# Minibinder design against a Burkholderiaceae type VI secretion protein

The target is a type VI secretion protein from Burkholderiaceae: MLLGFGGNRVAWSGLALVASRDANDDSPIAVDLVFVSDDAMLARVSGLSSAQWFDTRSDLAATFPKSVRYLSWEIVPGQRIEVPAAALRGPRAAAAFVFANYASPGAHRVRLQQFSGRPALMLEGRTFTVSTTP

The starting binder: MSAKVIVYEKDGFLYYRVEVNGNSSLFEAPSSNREEILRLYRKRAEDLRERGQEERYEIVMAIIEALEQ

All structures and outcomes here are computed, with each sequence change judged by how a prediction model rates the interface.

## 1. What happens when Tyr41 becomes histidine?

Tyr41His makes no appreciable difference in silico, so the starting binder remains the reference, the best design so far. In the binder's first helix, Tyr41 rests against target Val76 and hydrogen-bonds to target Gln79. Histidine keeps the packing but loses the bond, which suggests that this bond is dispensable here.

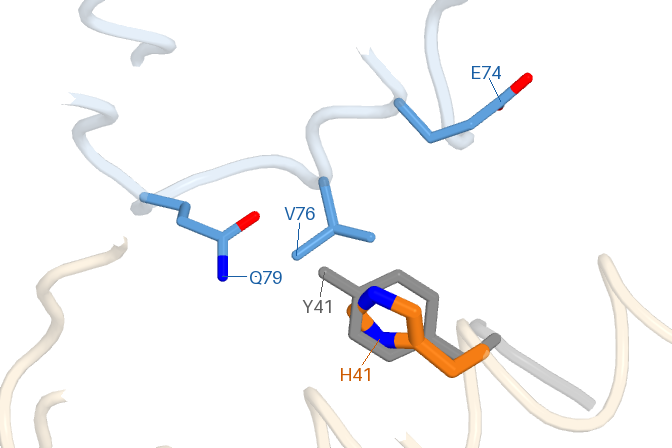
Tyr41His near target Glu74, Val76 and Gln79, with the old side chain gray, the new one orange and target residues blue. Each close-up shows one of several predicted models, with close polar atoms joined by dashes; some don't hold up in repeat predictions, and the text doesn't count them.

## 2. How does glutamate fare at position 48?

Leu48Glu brings a predicted loss and is dropped. Leu48, in the first helix, only grazes target Glu74, yet the model cannot place the variant with confidence. Repulsion between the neighboring acids is a plausible cause.

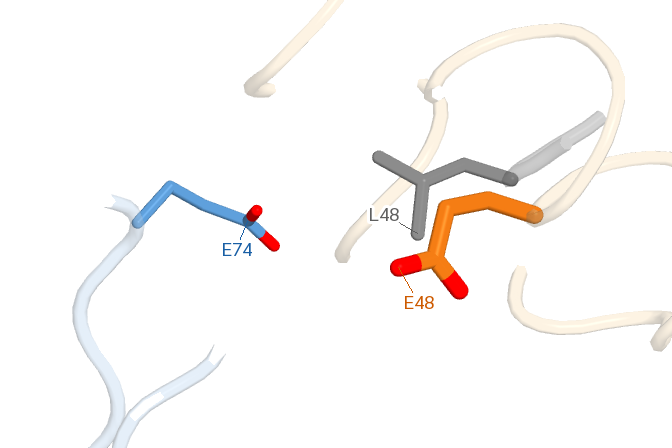
Leu48Glu beside target Glu74.

## 3. What does a charge do at position 37?

Ile37Glu underperforms in silico and is set aside. Ile37, also in the first helix, leans on target Val76, whereas the variant finds no reliable binding position. A carboxylate probably suits this nonpolar patch poorly, since burying it means giving up water.

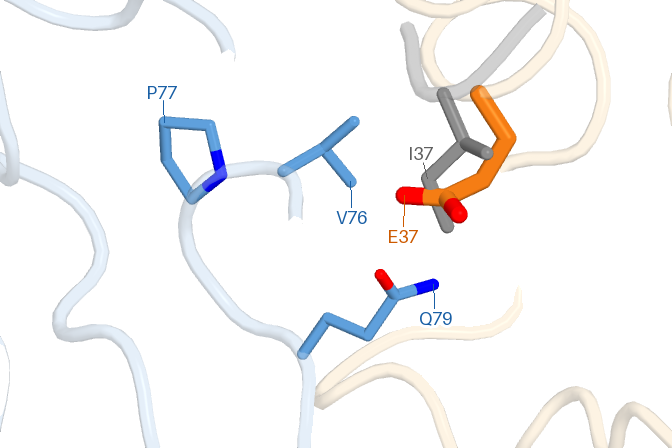
Ile37Glu, laid onto the earlier pose, near target Val76, Pro77 and Gln79.

## 4. What if Glu28 is trimmed to alanine?

The model finds Glu28Ala less likely to bind, so glutamate stays. On the binder's third strand, Glu28 pairs backbone to backbone with target Arg80 and packs against it. Alanine could in principle make the same backbone bond, so the variant's uncertain placement suggests that the side chain matters too.

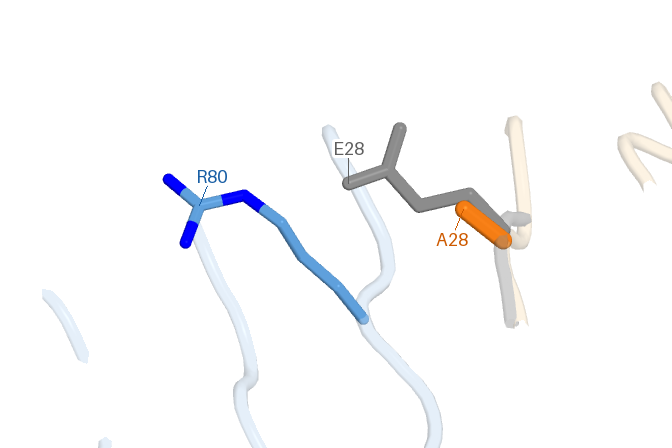
Glu28Ala, overlaid on the earlier pose, beside target Arg80.

## 5. How do aromatic rings at 26 and 30 fare?

Together, Leu26Phe and Pro30Tyr give a predicted loss, and neither is kept. Leu26, on the third strand, shares a backbone hydrogen bond with target Glu82, while Pro30, in the following loop, brushes target Arg21 and Gly78. No dependable complex emerges. The rings may disturb the strand pairing, but their effects cannot be separated.

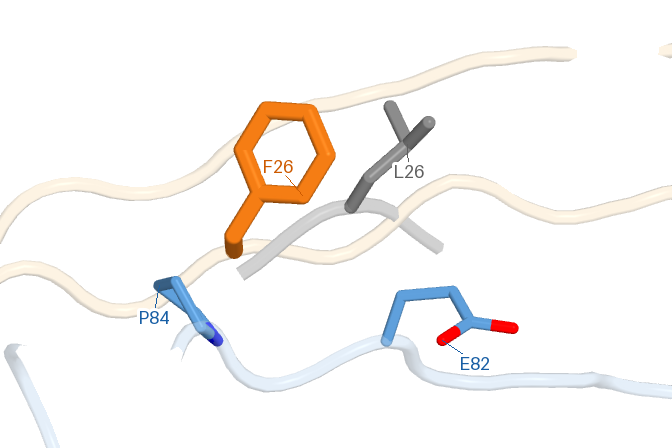
Leu26Phe, laid onto the earlier pose, near target Glu82 and Pro84.

## 6. What comes of a longer side chain at 60?

Val60Leu delivers a large predicted gain and becomes the reference. Val60, in the second helix, has only a glancing contact with target Glu74, and leucine makes no consistent contact with the target. The contacts do not explain the gain, though leucine's stronger helix preference or better packing within the binder might.

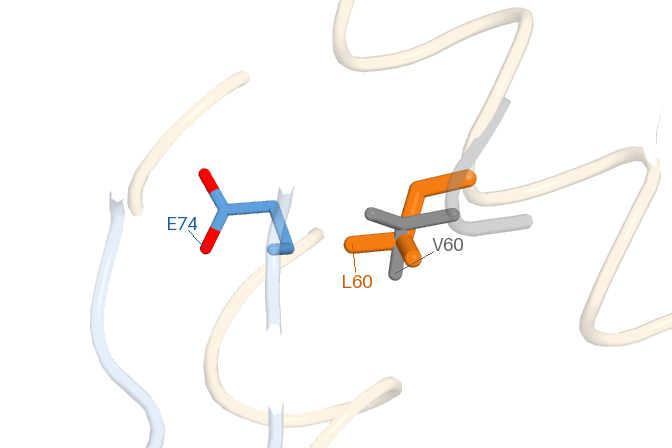
Val60Leu near target Glu74.

## 7. What if Asn33 becomes aspartate?

Asn33Asp outperforms the reference in silico and is carried forward. This loop asparagine lies at the fringe of target Pro77 and Gly78. Aspartate, similar in shape but negative, forms a salt bridge with target Arg21. That pairing probably explains the gain, even as binder Glu28 stops packing against target Arg80.

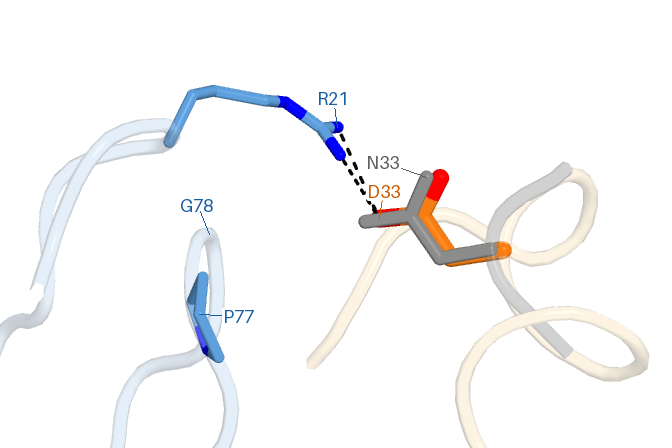
Asn33Asp with target Arg21, Pro77 and Gly78.

## 8. How does glutamine compare with Arg56?

Arg56Gln causes a large predicted loss and is not adopted. In the second helix, Arg56 forms a salt bridge with target Glu74, although it sits near the like charge of target Arg57. Glutamine merely skims these residues and target Ser72 and Trp73.

Binder Pro30 gains packing on target Val76, but binder Phe27 leaves target Gln79 and binder Asp33 loses its salt bridge. In this setting, glutamine seems to give up arginine's grip without establishing its own.

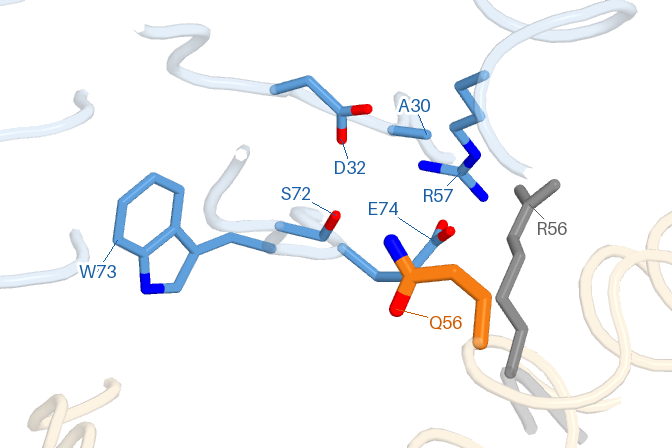
Arg56Gln among target Ala30, Asp32, Arg57, Ser72, Trp73 and Glu74.

## 9. What does a shorter acid do at 28?

With Glu28Asp, the binder is far less likely to bind, by the model, and the reference stands. Glu28 supplies a backbone bond to target Arg80, but the variant has no trustworthy pose. Charge alone is evidently insufficient. Aspartate's shorter reach and weaker strand preference may both count.

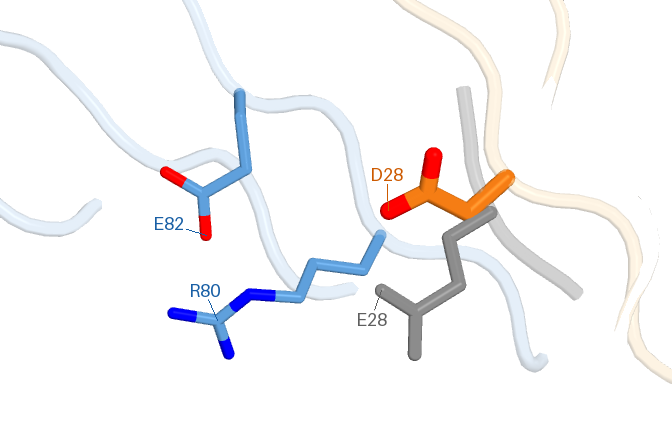
Glu28Asp, overlaid on the earlier pose, near target Arg80 and Glu82.

## 10. And leucine at the same position?

Glu28Leu underperforms badly in silico and is discarded. The backbone pairing with target Arg80 again gives way to an uncertain placement. Taken with alanine and aspartate, this suggests that the site favors glutamate's length and charge together.

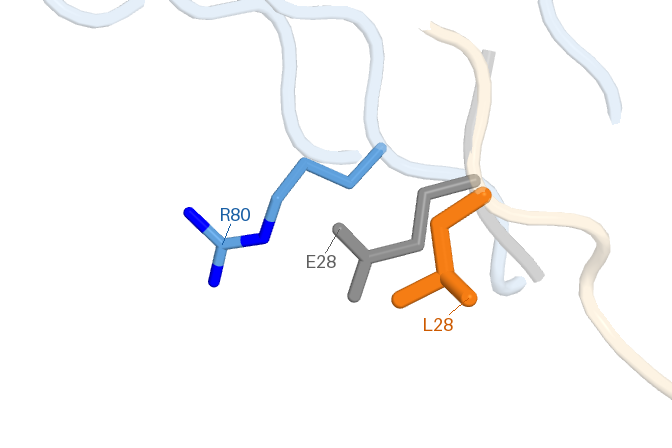
Glu28Leu beside target Arg80.

## 11. Does branching matter at position 40?

Leu40Ile produces a large predicted loss, leaving the reference unchanged. Leu40 packs from the first helix against target Pro28, while the variant cannot be docked convincingly. Isoleucine branches closer to the backbone and may fit poorly in this particular arrangement of the interface.

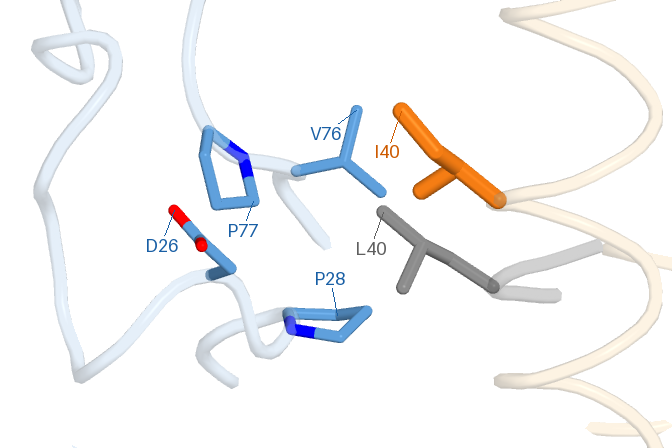
Leu40Ile near target Asp26, Pro28, Val76 and Pro77.

## 12. What if Asp33 turns nonpolar?

Asp33Leu is less likely to bind, by the model, so aspartate is retained. Leucine trades the salt bridge with target Arg21 for packing against Arg21 and Gly78. Binder Glu36 takes up a bridge to that arginine, and binder Ala29 replaces Phe27 against target Gln79. These adjustments apparently fail to make up for the acid at 33.

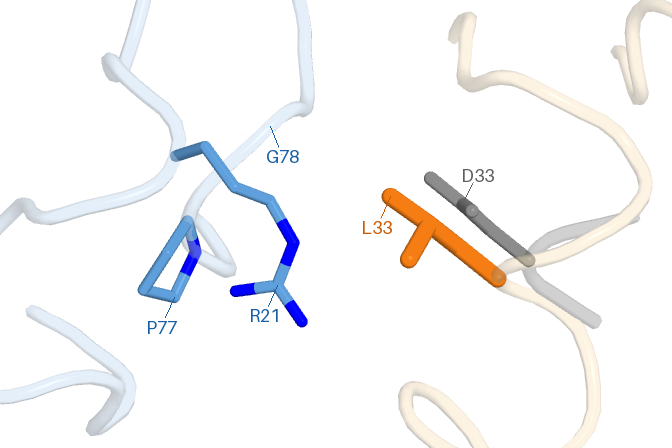
Asp33Leu with target Arg21, Pro77 and Gly78.

## 13. What do Tyr27 and Gln56 do together?

Phe27Tyr with Arg56Gln yields a predicted gain, and both enter the reference. On the third strand, the ring at 27 keeps its contact with target Ile81 and switches from target Gln79 to Trp73. Gln56 gives up arginine's salt bridge but escapes its repulsion. It packs against target Ala30, Trp73 and Glu74, and hydrogen-bonds to target Asp32, Arg57 and the Trp73 backbone.

Elsewhere, binder Glu28 and Tyr41 gain hydrogen bonds to target Gln79, and binder Pro30 settles on target Val76. Binder Tyr16 loses its bond to Gln79, Asp33 its salt bridge, and Leu40 its contact with target Pro28.

This variant differs from round 8 only by Tyr27, so tyrosine makes the difference when Gln56 is present, perhaps by reseating the binder. Tyrosine alone is untested.

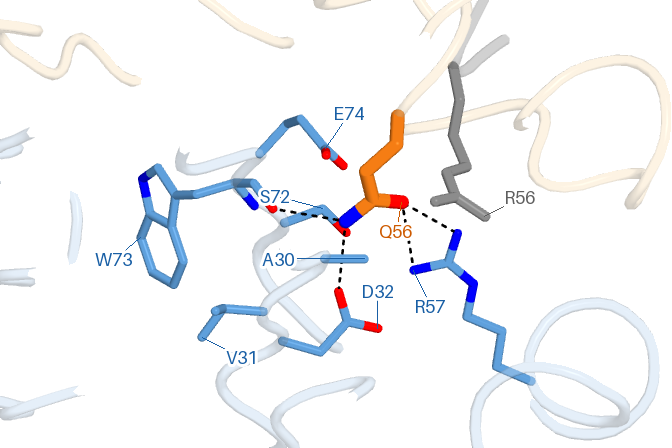
Arg56Gln among target Ala30, Val31, Asp32, Arg57, Ser72, Trp73 and Glu74.

## 14. How does Ile40 fare in this background?

Leu40Ile now outperforms the reference in silico and is kept. Both side chains pack against target Val76. Binder Tyr16 regains its bond to target Gln79, and binder Glu55 bonds to target Tyr70. On the other side of the ledger, binder Glu28 nears the like charge of target Glu82, Arg44 stops packing on target Glu74, and Gln56 loses its bonds to target Asp32 and Arg57.

In round 11, position 40 was packed against target Pro28. Its shift to Val76 may be why the same replacement fares so differently.

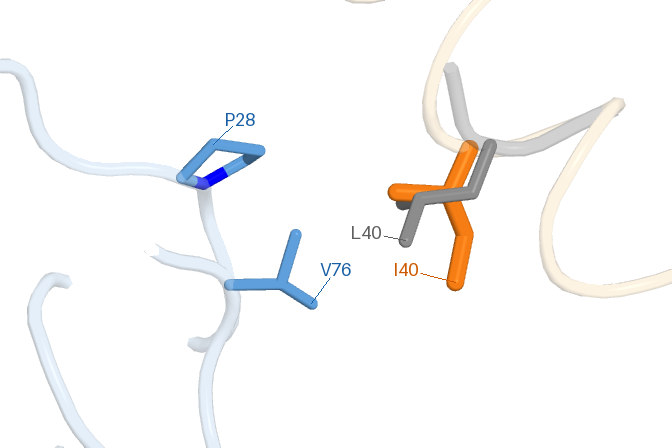
Leu40Ile with target Pro28 and Val76.

## 15. What follows from shortening residues 16 and 56?

Tyr16Gln with Gln56Asn leads to a large predicted loss, and both are dropped. Tyr16, on the second strand, hydrogen-bonds to target Gln79. Gln56 packs on target Ala30 and Glu74 and bonds to Glu74 and the Trp73 backbone. The variant's placement is unreliable. Shorter side chains may miss these partners, but neither replacement can be singled out.

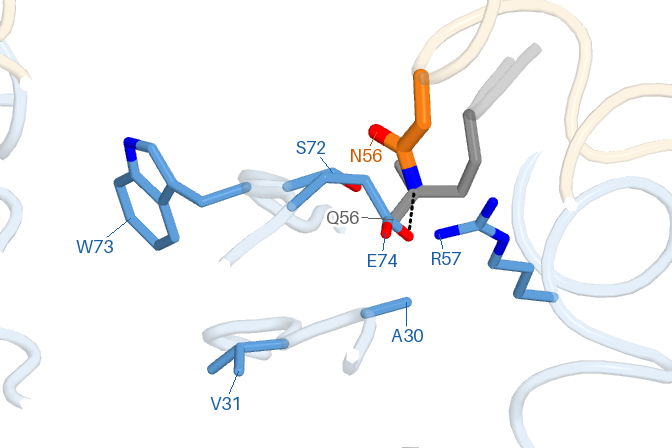
Gln56Asn near target Ala30, Val31, Arg57, Ser72, Trp73 and Glu74.

## 16. What does leucine do at 56?

Gln56Leu leaves predicted binding essentially unchanged, and glutamine stays. Leucine loses the hydrogen bonds and only lightly touches target Ala30, Arg57, Ser72, Trp73 and Glu74, while binder Arg44 resumes packing on Glu74. Glutamine's bonds therefore seem optional in this background.

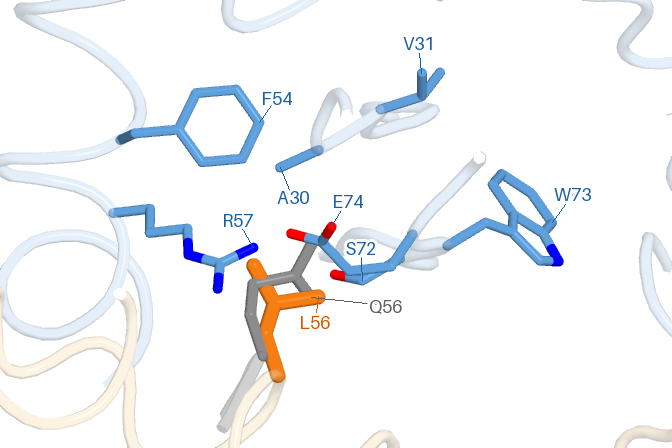
Gln56Leu among target Ala30, Val31, Phe54, Arg57, Ser72, Trp73 and Glu74.

## 17. What if Pro30 becomes phenylalanine?

Pro30Phe falls far behind in silico and is rejected. Proline nestles against target Val76 and Gln79, whereas phenylalanine finds no lasting contact. The binder shifts, and its Ile40 and Tyr41 also leave Val76. Compact, rigid proline probably shapes this loop to fit, which is consistent with round 5.

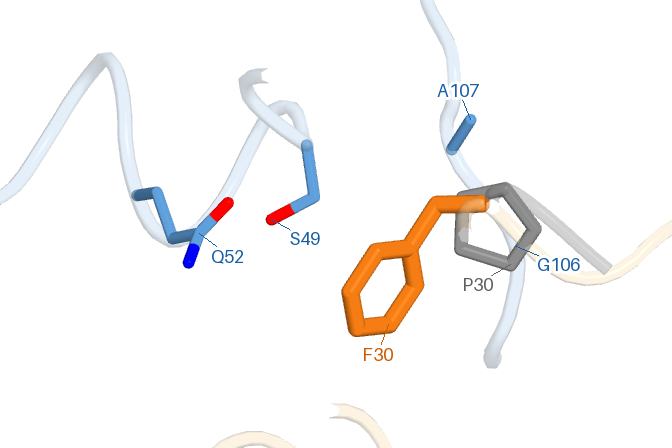
Pro30Phe, with the old binder laid onto the new pose, near target Ser49, Gln52, Gly106 and Ala107.

## 18. How does Leu28 fare with Glu82 nearby?

Glu28Leu again gives a large predicted loss and is not kept. Glu28 packs on target Arg80 and makes backbone hydrogen bonds involving target Gln79 and Arg80. Leucine would remove the repulsion from target Glu82, yet no credible pose results. Glutamate's fit beside Arg80 appears to outweigh that cost.

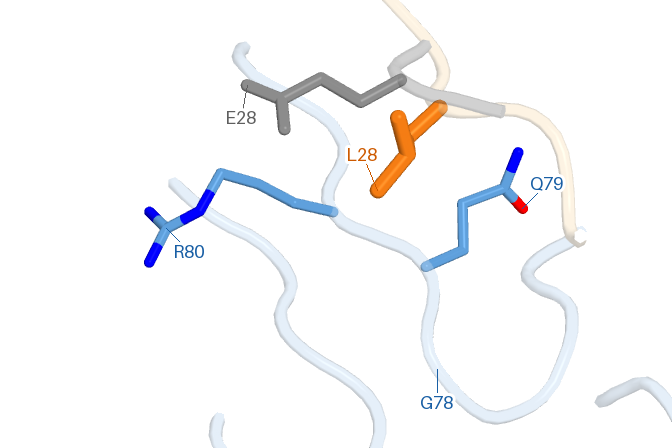
Glu28Leu, laid onto the earlier pose, near target Gly78, Gln79 and Arg80.

## The resulting design

The best design comes from round 14 and carries Phe27Tyr, Asn33Asp, Leu40Ile, Arg56Gln and Val60Leu. It has a confidently modelled interface and far outperforms the start in silico.

Its sequence: MSAKVIVYEKDGFLYYRVEVNGNSSLYEAPSSDREEILRIYRKRAEDLRERGQEEQYEILMAIIEALEQ

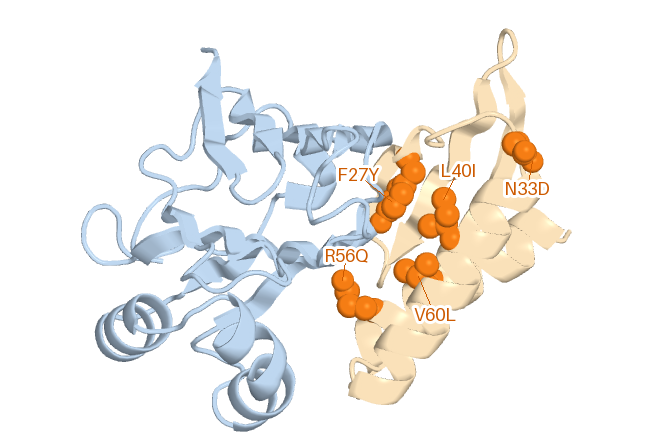
The final complex, with the target pale blue, the binder pale orange and side chains that differ from the start as orange spheres.

## What does this target want from a binder?

The predictions favor a strand paired with target Arg80 and Glu82 through the backbones of binder residues 28 and 26. Glutamate is preferred at 28, and tyrosine at 27 against target Trp73 and Ile81, at least alongside Gln56.

They favor nonpolar cover for target Val76 from binder Pro30, Ile40 and a ring at 41. Around target Glu74, binder Arg44 provides a salt bridge, Leu60 ends up making packing contact, and position 56 accepts glutamine or leucine in the final setting. Aspartate is favored at 33, although its bridge to target Arg21 does not persist.

The model disfavors acids at binder positions 37 and 48, a bulky ring at 30, and alanine, aspartate or leucine at 28. Its preferences at 40 and 56 depend on the rest of the binder, so replacements there deserve retesting whenever the interface changes.